Substitutions in a minibinder against a bacterial cytochrome c

The target is a cytochrome c from Gammaproteobacteria. Its site is a mostly helical surface where methionines and prolines lie among charged side chains, and the binder is a helical miniprotein of 63 residues. All structures and outcomes here come from computation, not from experiment.

Target sequence: MKKTTQSIVFALIASLSLTMPAWSGEELDRRESLNLTASEKHHLLSEMRTMLGSIQGILTGIGTEDRDLIMRSAREAGMQMTRGTPQSLKQKLPPAFKEIGPPTHMMFDELAVRAETDDMATLAEFTGQLMRKCQQCHAKFKAD

Starting binder sequence: MIKRILKILERIIEENYDVIKDFFGDSAEESLYDMLSERYGIKRDSPDVKKVVEVFEKKLNKN

Below, residues numbered 75 or higher belong to the target, and all lower numbers belong to the binder. The binder's first helix runs along the site, from Arg4 beside target Asp118 to Phe23 and Phe24 on target Pro102. Its second helix contributes Met35, Arg39 and Tyr40. Each design is built on and compared with the reference, the best design so far, which at first is the starting binder.

Predicted affinity for the target after E15I/D18S/I20L is reduced. In the first helix, Ile15 keeps a backbone hydrogen bond to target Gln80 but lacks the glutamate's salt bridge with Arg75. Ser18 offers Arg83 a hydrogen bond in place of a salt bridge, and Leu20 rests on Met79 as isoleucine did. Lost charge pairing may be the cost, although binder Asp22 now pairs with Arg83 and no single substitution can be blamed.

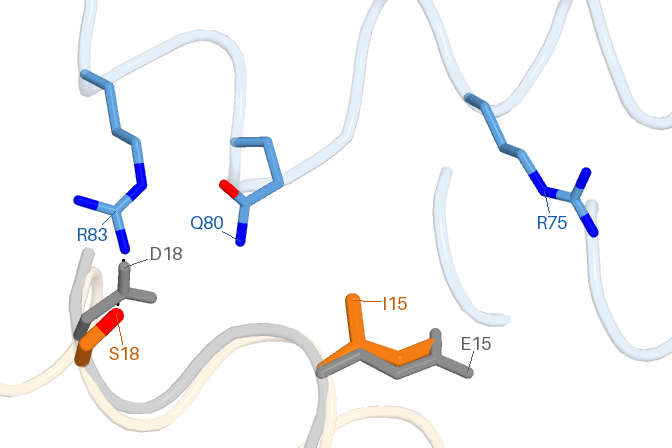
E15I and D18S near target Arg75, Gln80 and Arg83, with old side chains in gray, new ones in orange and target residues in blue. Throughout, dashed lines are the polar contacts of just the one model drawn; the text counts only contacts that most of the models share.

Following V19Q, the complex shows essentially unchanged predicted binding. Val19, in the first helix, lies against target Met79 and Arg83. Glutamine keeps both, reaches Gln80 and hydrogen-bonds to Thr82. The new bond may only repay the cost of taking an amide out of water. The reference stays.

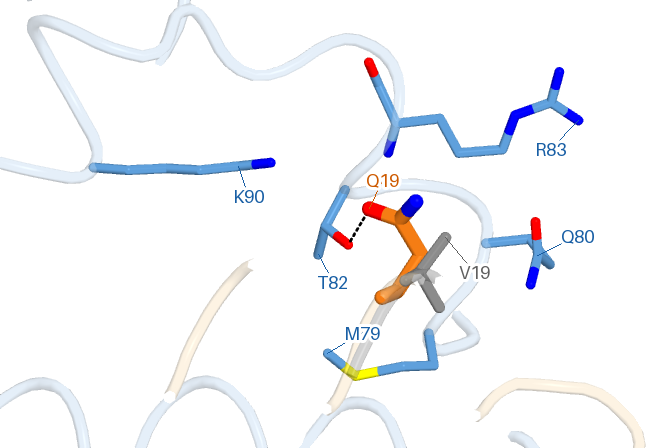
V19Q with target Met79, Gln80, Thr82, Arg83 and Lys90.

Once V19Y/R39L is introduced, the modelled interaction weakens. Tyr19 adds packing on target Gln80, and Leu39 in the second helix adds Pro103 to the arginine's contact with Met107. However, binder residues 15 and 16 lose their hydrogen bonds to Gln80, and Phe23 leaves Lys98. The bulky ring may be displacing its neighbours, though its effect is not isolated.

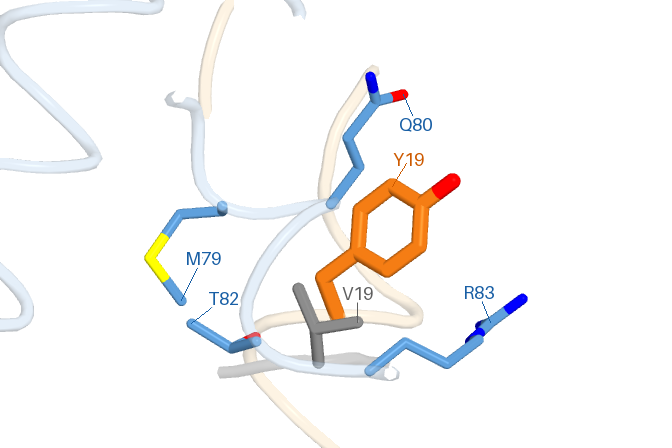
V19Y with target Met79, Gln80, Thr82 and Arg83.

Under I8T/I12M/R39K, predicted affinity goes down. Ile8 and Ile12, a turn apart in the first helix, both lie on target Glu110. Thr8 keeps Val113 but trades Glu110 for Arg114, Met12 extends to Met106, and Lys39 only grazes the target. Replacing the branched hydrocarbon side chains with a polar one and a flexible one may loosen the fit.

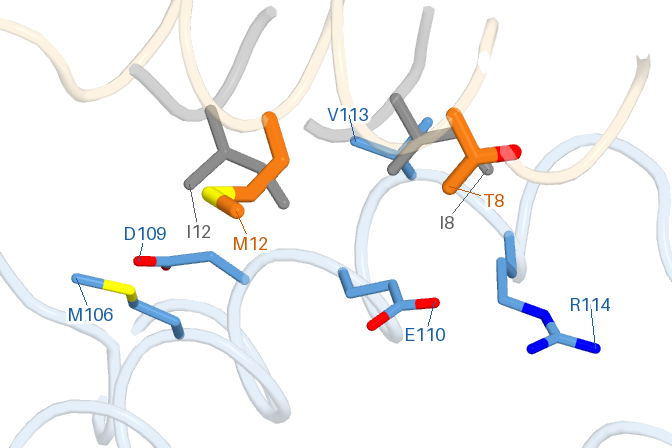
I12M and I8T with target Met106, Asp109, Glu110, Val113 and Arg114.

Taken alone, the D18W variant is predicted to bind less tightly than the reference. Asp18 forms a salt bridge with target Arg83, whereas tryptophan finds no lasting contact. This suggests that the position benefits from a negative charge and has little use for a large hydrophobic surface.

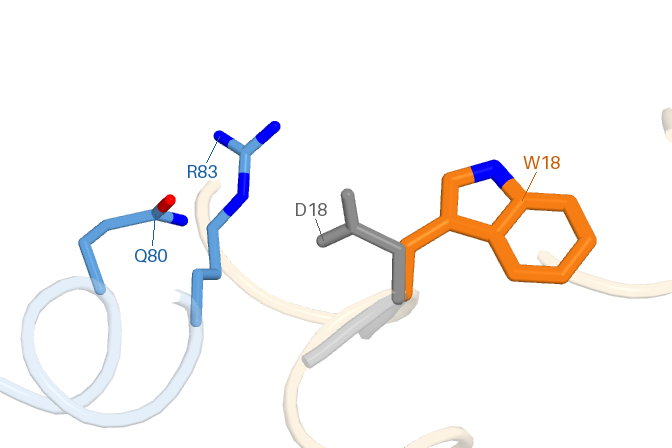
D18W with target Gln80 and Arg83.

Computed affinity after R11M is reduced. Arg11, in the first helix, lays its aliphatic stem on target Val113 and pairs its charged tip with Glu116. Methionine maintains neither contact. Those interactions apparently outweigh any repulsion between Arg11 and nearby target Arg75.

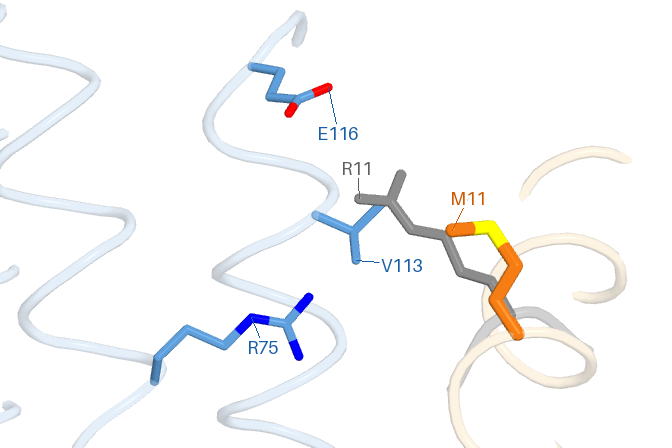
R11M with target Arg75, Val113 and Glu116.

Following E15Y, the complex shows improved predicted binding. Tyrosine gives up the salt bridge with target Arg75, keeps the backbone hydrogen bond to Gln80 and adds packing against that residue. Binder Asn16 also gains a hydrogen bond to Asp109. A flat ring lying on a polar side chain seems worth more here than the charge pair. This design becomes the reference.

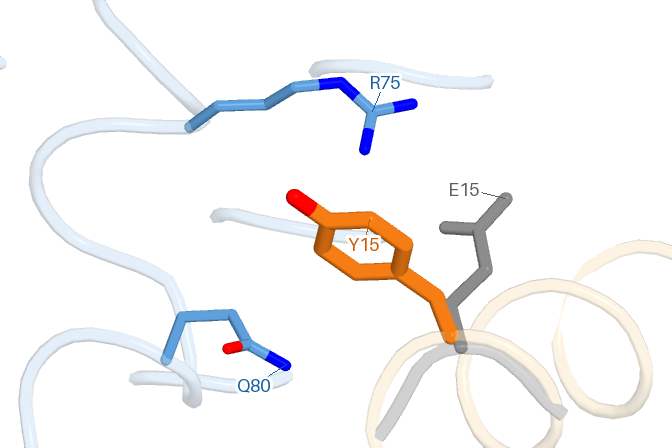
E15Y with target Arg75 and Gln80.

Once R39A is introduced, the modelled interaction persists at about the same strength. Alanine is too short to keep the arginine's contact with target Met107, while binder Met35 picks up Pro102. The long side chain at position 39 appears to contribute little. The reference is unchanged.

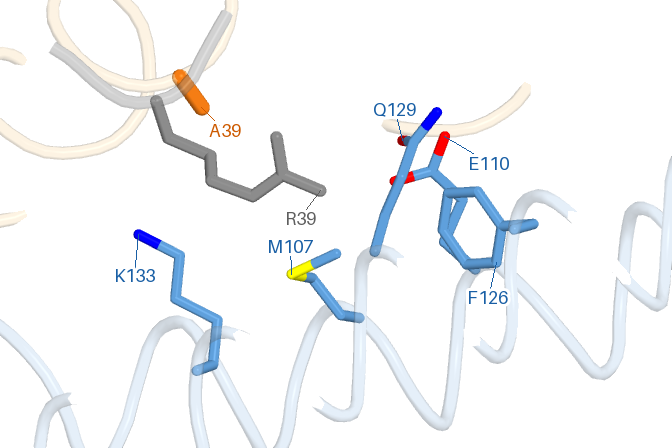
R39A with target Met107, Glu110, Phe126, Gln129 and Lys133.

Under I12Y/R39Q/Y40R, predicted affinity goes down sharply. No reliable bound arrangement emerges, so only the old contacts can guide an explanation. Ile12 fits against target Met106, Asp109 and Glu110, Arg39 touches Met107, and Tyr40 hydrogen-bonds to Glu110. Crowding at position 12 or loss of the ring at 40 could each be responsible.

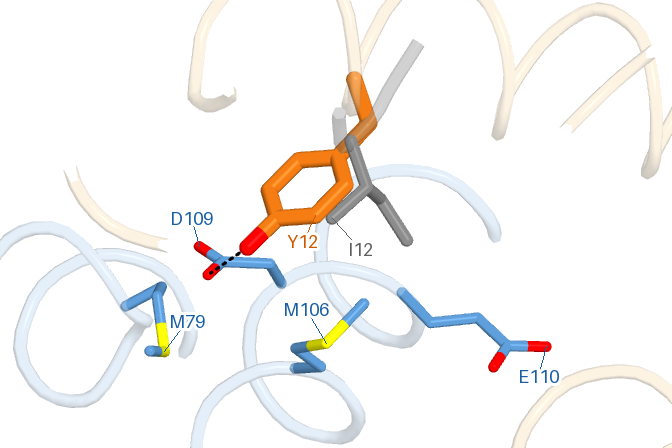
I12Y with target Met79, Met106, Asp109 and Glu110.

The I8V/V19Q/M35W variant is expected to bind less tightly than the reference. Val8 keeps target Val113 but no longer reaches Glu110. Gln19 again bonds to Thr82, and Trp35 in the second helix covers Pro103 and Met106 as methionine did. Since V19Q was neutral earlier, suspicion falls on the shorter residue 8 or the bulkier residue 35.

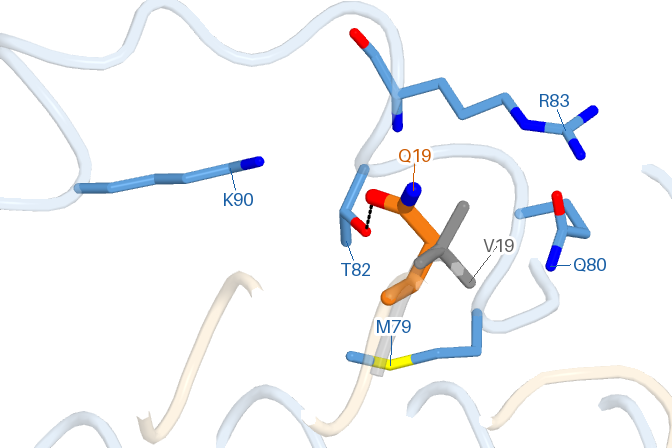
V19Q with target Met79, Gln80, Thr82, Arg83 and Lys90.

Predicted affinity after I12V/V19A is improved. Both side chains shrink without losing a partner: Val12 still meets target Met106, Asp109 and Glu110, and Ala19 still meets Met79, Gln80 and Arg83. Nearby, binder Ile8 gains Arg114, and Asp18 hydrogen-bonds to Gln80 and packs against Arg83. Less bulk may let the helix settle more closely. Both substitutions enter the reference.

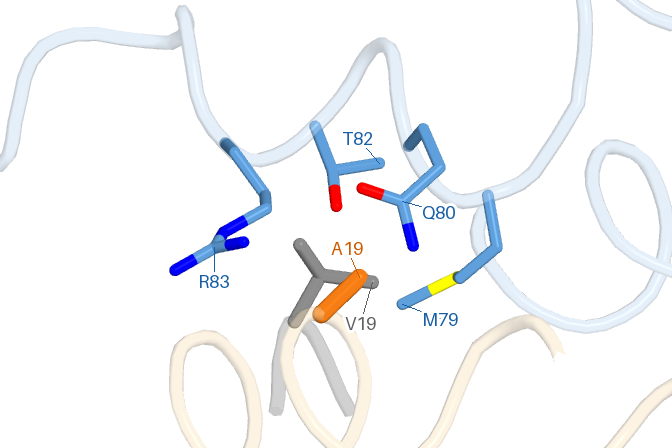
V19A with target Met79, Gln80, Thr82 and Arg83.

Following Y15S/N16L/A19E, the complex shows severely impaired predicted binding, and its geometry is too uncertain to read. In the reference, Tyr15 lies on target Arg75 and Gln80, Asn16 hydrogen-bonds to Gln80 and Asp109, and Ala19 sits against Met79. Serine removes the ring, leucine cannot make side-chain hydrogen bonds, and glutamate brings charge to a close contact. Any of these could disrupt the middle of the helix.

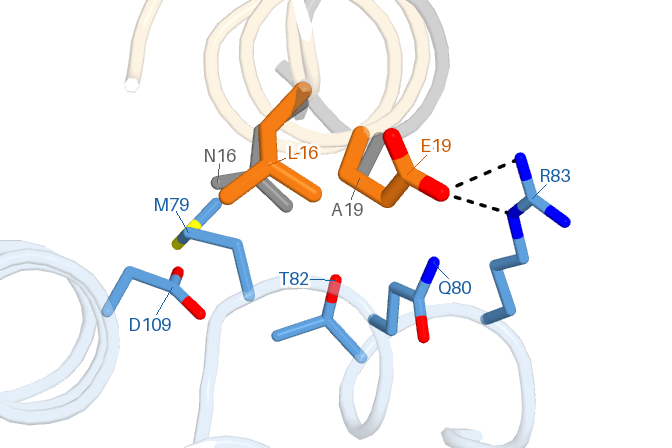
A19E and N16L with target Met79, Gln80, Thr82, Arg83 and Asp109.

Once V12A/M35V is introduced, the modelled interaction weakens greatly. Ala12 keeps target Asp109 but loses Met106 and Glu110, while Val35 retains the methionine's partners, Pro103 and Met106. Binder residues 15, 16 and 20 also lose packing. The contacts point toward alanine underfilling position 12, although M35V may share the cost.

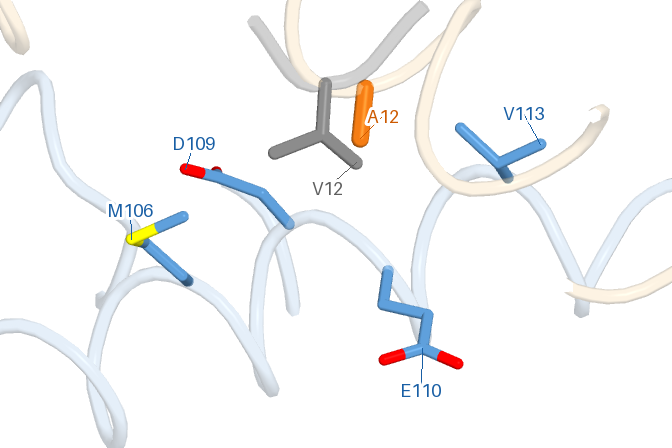
V12A with target Met106, Asp109, Glu110 and Val113.

Under R4K/A19I/R39E, predicted affinity drops steeply. Lys4 preserves the salt bridge with target Asp118 but loses the hydrogen bond to Thr117. Glu39 leaves Met107 for Pro103 and a salt bridge with Lys133. Ile19 keeps the alanine's partners, yet binder Asp18 loses its bond to Gln80 and Asp22 its pairing with Arg83. Added bulk at 19 may pry these neighbours away, and the new salt bridge does not rescue the combination.

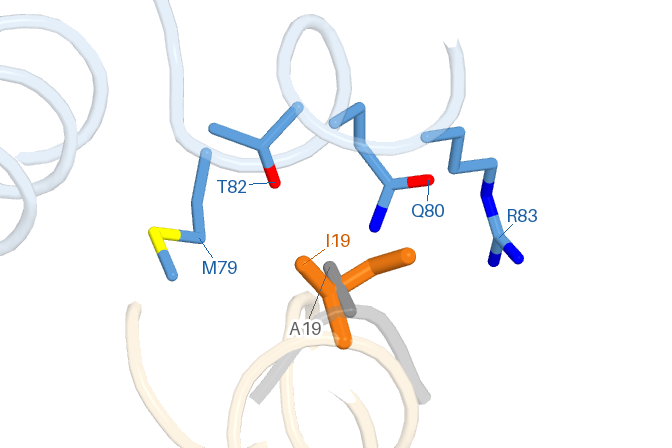
A19I with target Met79, Gln80, Thr82 and Arg83.

Taken alone, the E10K variant is predicted to bind about as tightly as the reference. Position 10 is in the first helix, but neither side chain engages the target, which probably explains why reversing the charge matters so little. It is not carried forward.

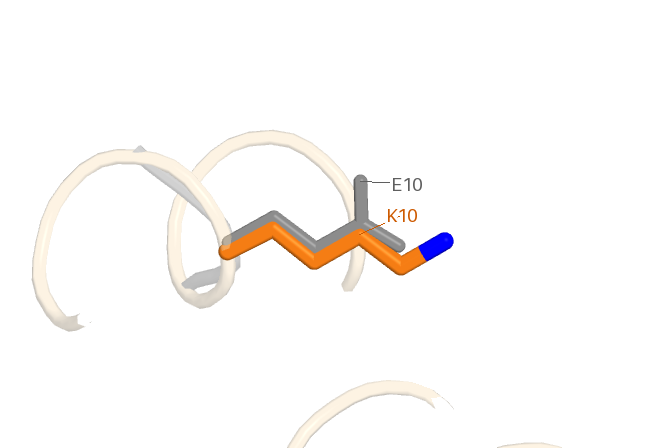
E10K, with no target residue close enough to be drawn.

Computed affinity after N16D/Y40W/V52L is improved. Trp40 keeps the tyrosine's hydrogen bond to target Glu110 and spreads over Pro103, Met106 and Met107, a nonpolar patch well suited to an indole ring. Asp16 stays on Met79 but loses the asparagine's hydrogen bonds and brings a like charge near Asp109. Position 52, in the third helix, has no stable target contact before or after. Tryptophan is the most plausible source of the gain, but it is not tested alone, and all three substitutions join the reference.

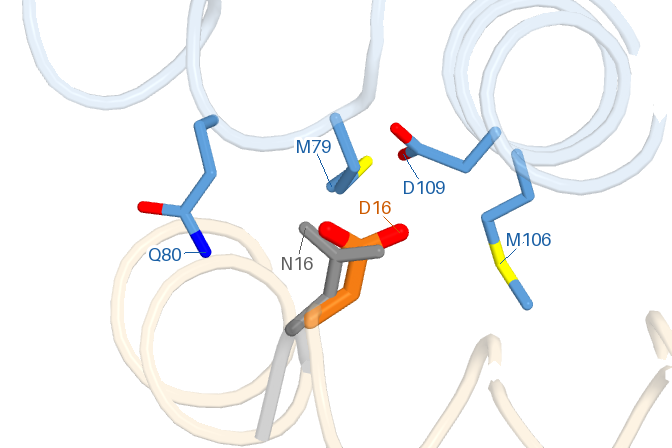
N16D with target Met79, Gln80, Met106 and Asp109.

Following R4A/D18L/F24L, the complex shows greatly impaired predicted binding. Ala4 loses the bonds to target Thr117 and Asp118 and merely brushes Val113. Leu18 abandons Gln80 and Arg83, and Leu24 only skims Pro102, where phenylalanine packed. Weakening both ends of the first helix along with its acidic contact probably accounts for the size of the loss.

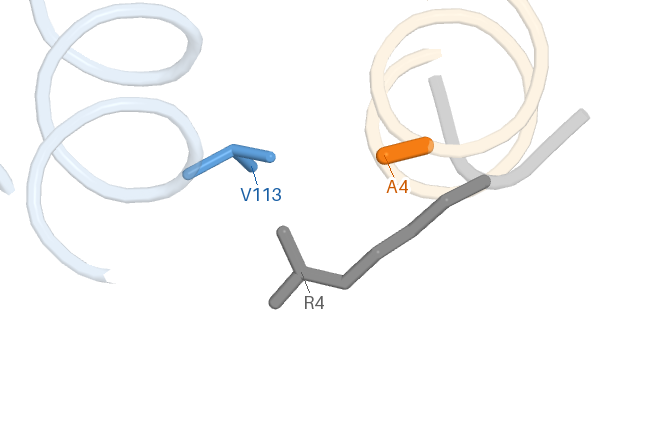
R4A near target Val113, with the old binder laid onto the new pose.

Once D22E is introduced, the modelled interaction remains about as strong. Late in the first helix, glutamate preserves the aspartate's salt bridge with target Arg83 and adds packing against it, while binder Arg39 loses packing on Pro103 and Lys133. Either acid seems to serve, and the reference keeps Asp22.

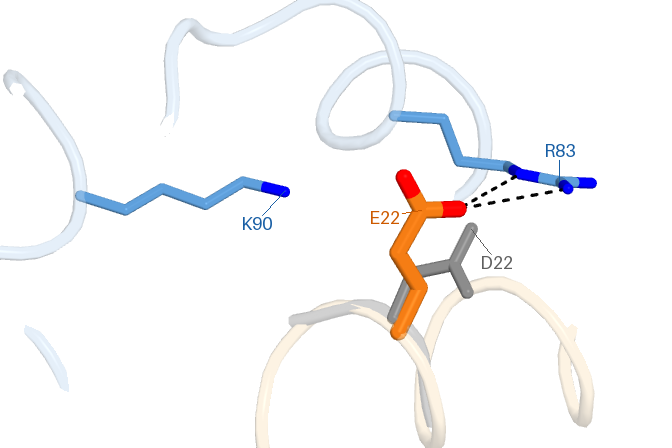
D22E with target Arg83 and Lys90.

Under D16N/I20T/F24D, predicted affinity falls sharply, and no dependable bound structure is obtained. Asn16 was present in earlier references, so the other substitutions are likelier causes. Ile20 lies on target Met106 and Phe24 on Pro102, and replacing them with a polar and a charged residue would strip hydrophobic cover from this patch.

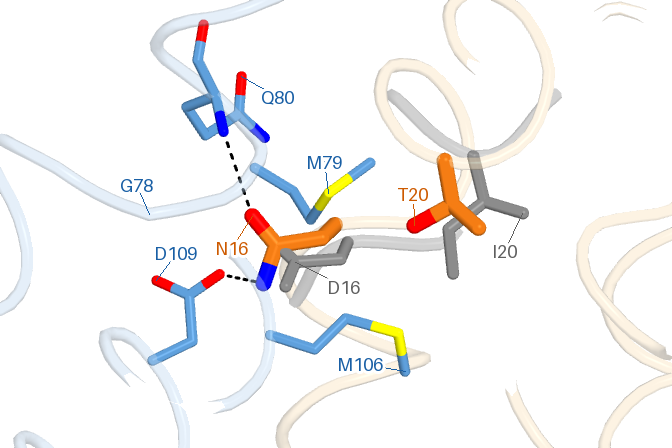
D16N and I20T with target Gly78, Met79, Gln80, Met106 and Asp109.

The best design overall is the reference established by N16D/Y40W/V52L. It carries I12V/E15Y/N16D/V19A/Y40W/V52L relative to the start, is predicted to bind far better, and has a confidently modelled interface.

Final binder sequence: MIKRILKILERVIEYDYDAIKDFFGDSAEESLYDMLSERWGIKRDSPDVKKLVEVFEKKLNKN

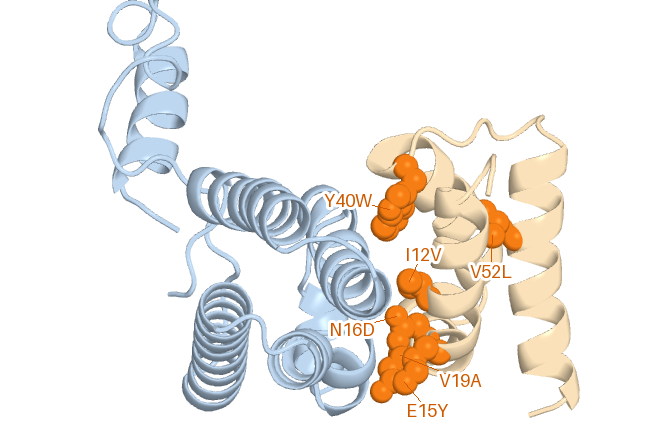
The whole final complex, with the target in pale blue, the binder in pale orange and side chains that differ from the start as orange spheres.

The predictions favor a binder that covers the target's methionines and prolines with hydrophobic side chains. Ile20 and Met35 lie on Met106, Phe23 spans Met79 to Pro102, Phe24 rests on Pro102, and Trp40 covers Pro103, Met106 and Met107 while bonding to Glu110. Along the first helix, they favor a tyrosine at 15 against Arg75 and Gln80, and modest side chains where the approach is close: isoleucine at 8, valine at 12 and alanine at 19. Around these, they favor Arg11 for Glu116, Arg4 for Thr117 and Asp118, and acids at 18 and 22 for Arg83. Single substitutions support the choices at 11, 15 and 18 most directly, while most others rest on combinations or modelled contacts, and the value of Asp16 and Leu52 is unresolved.

The predictions tolerate lysine at 10, glutamate at 22 and alanine at 39. They disfavor removing the charge at 11 or 18 and, with less certainty about the individual cause, placing tyrosine or alanine at 12, bulky hydrophobic residues at 19, or polar residues at 20 and 24.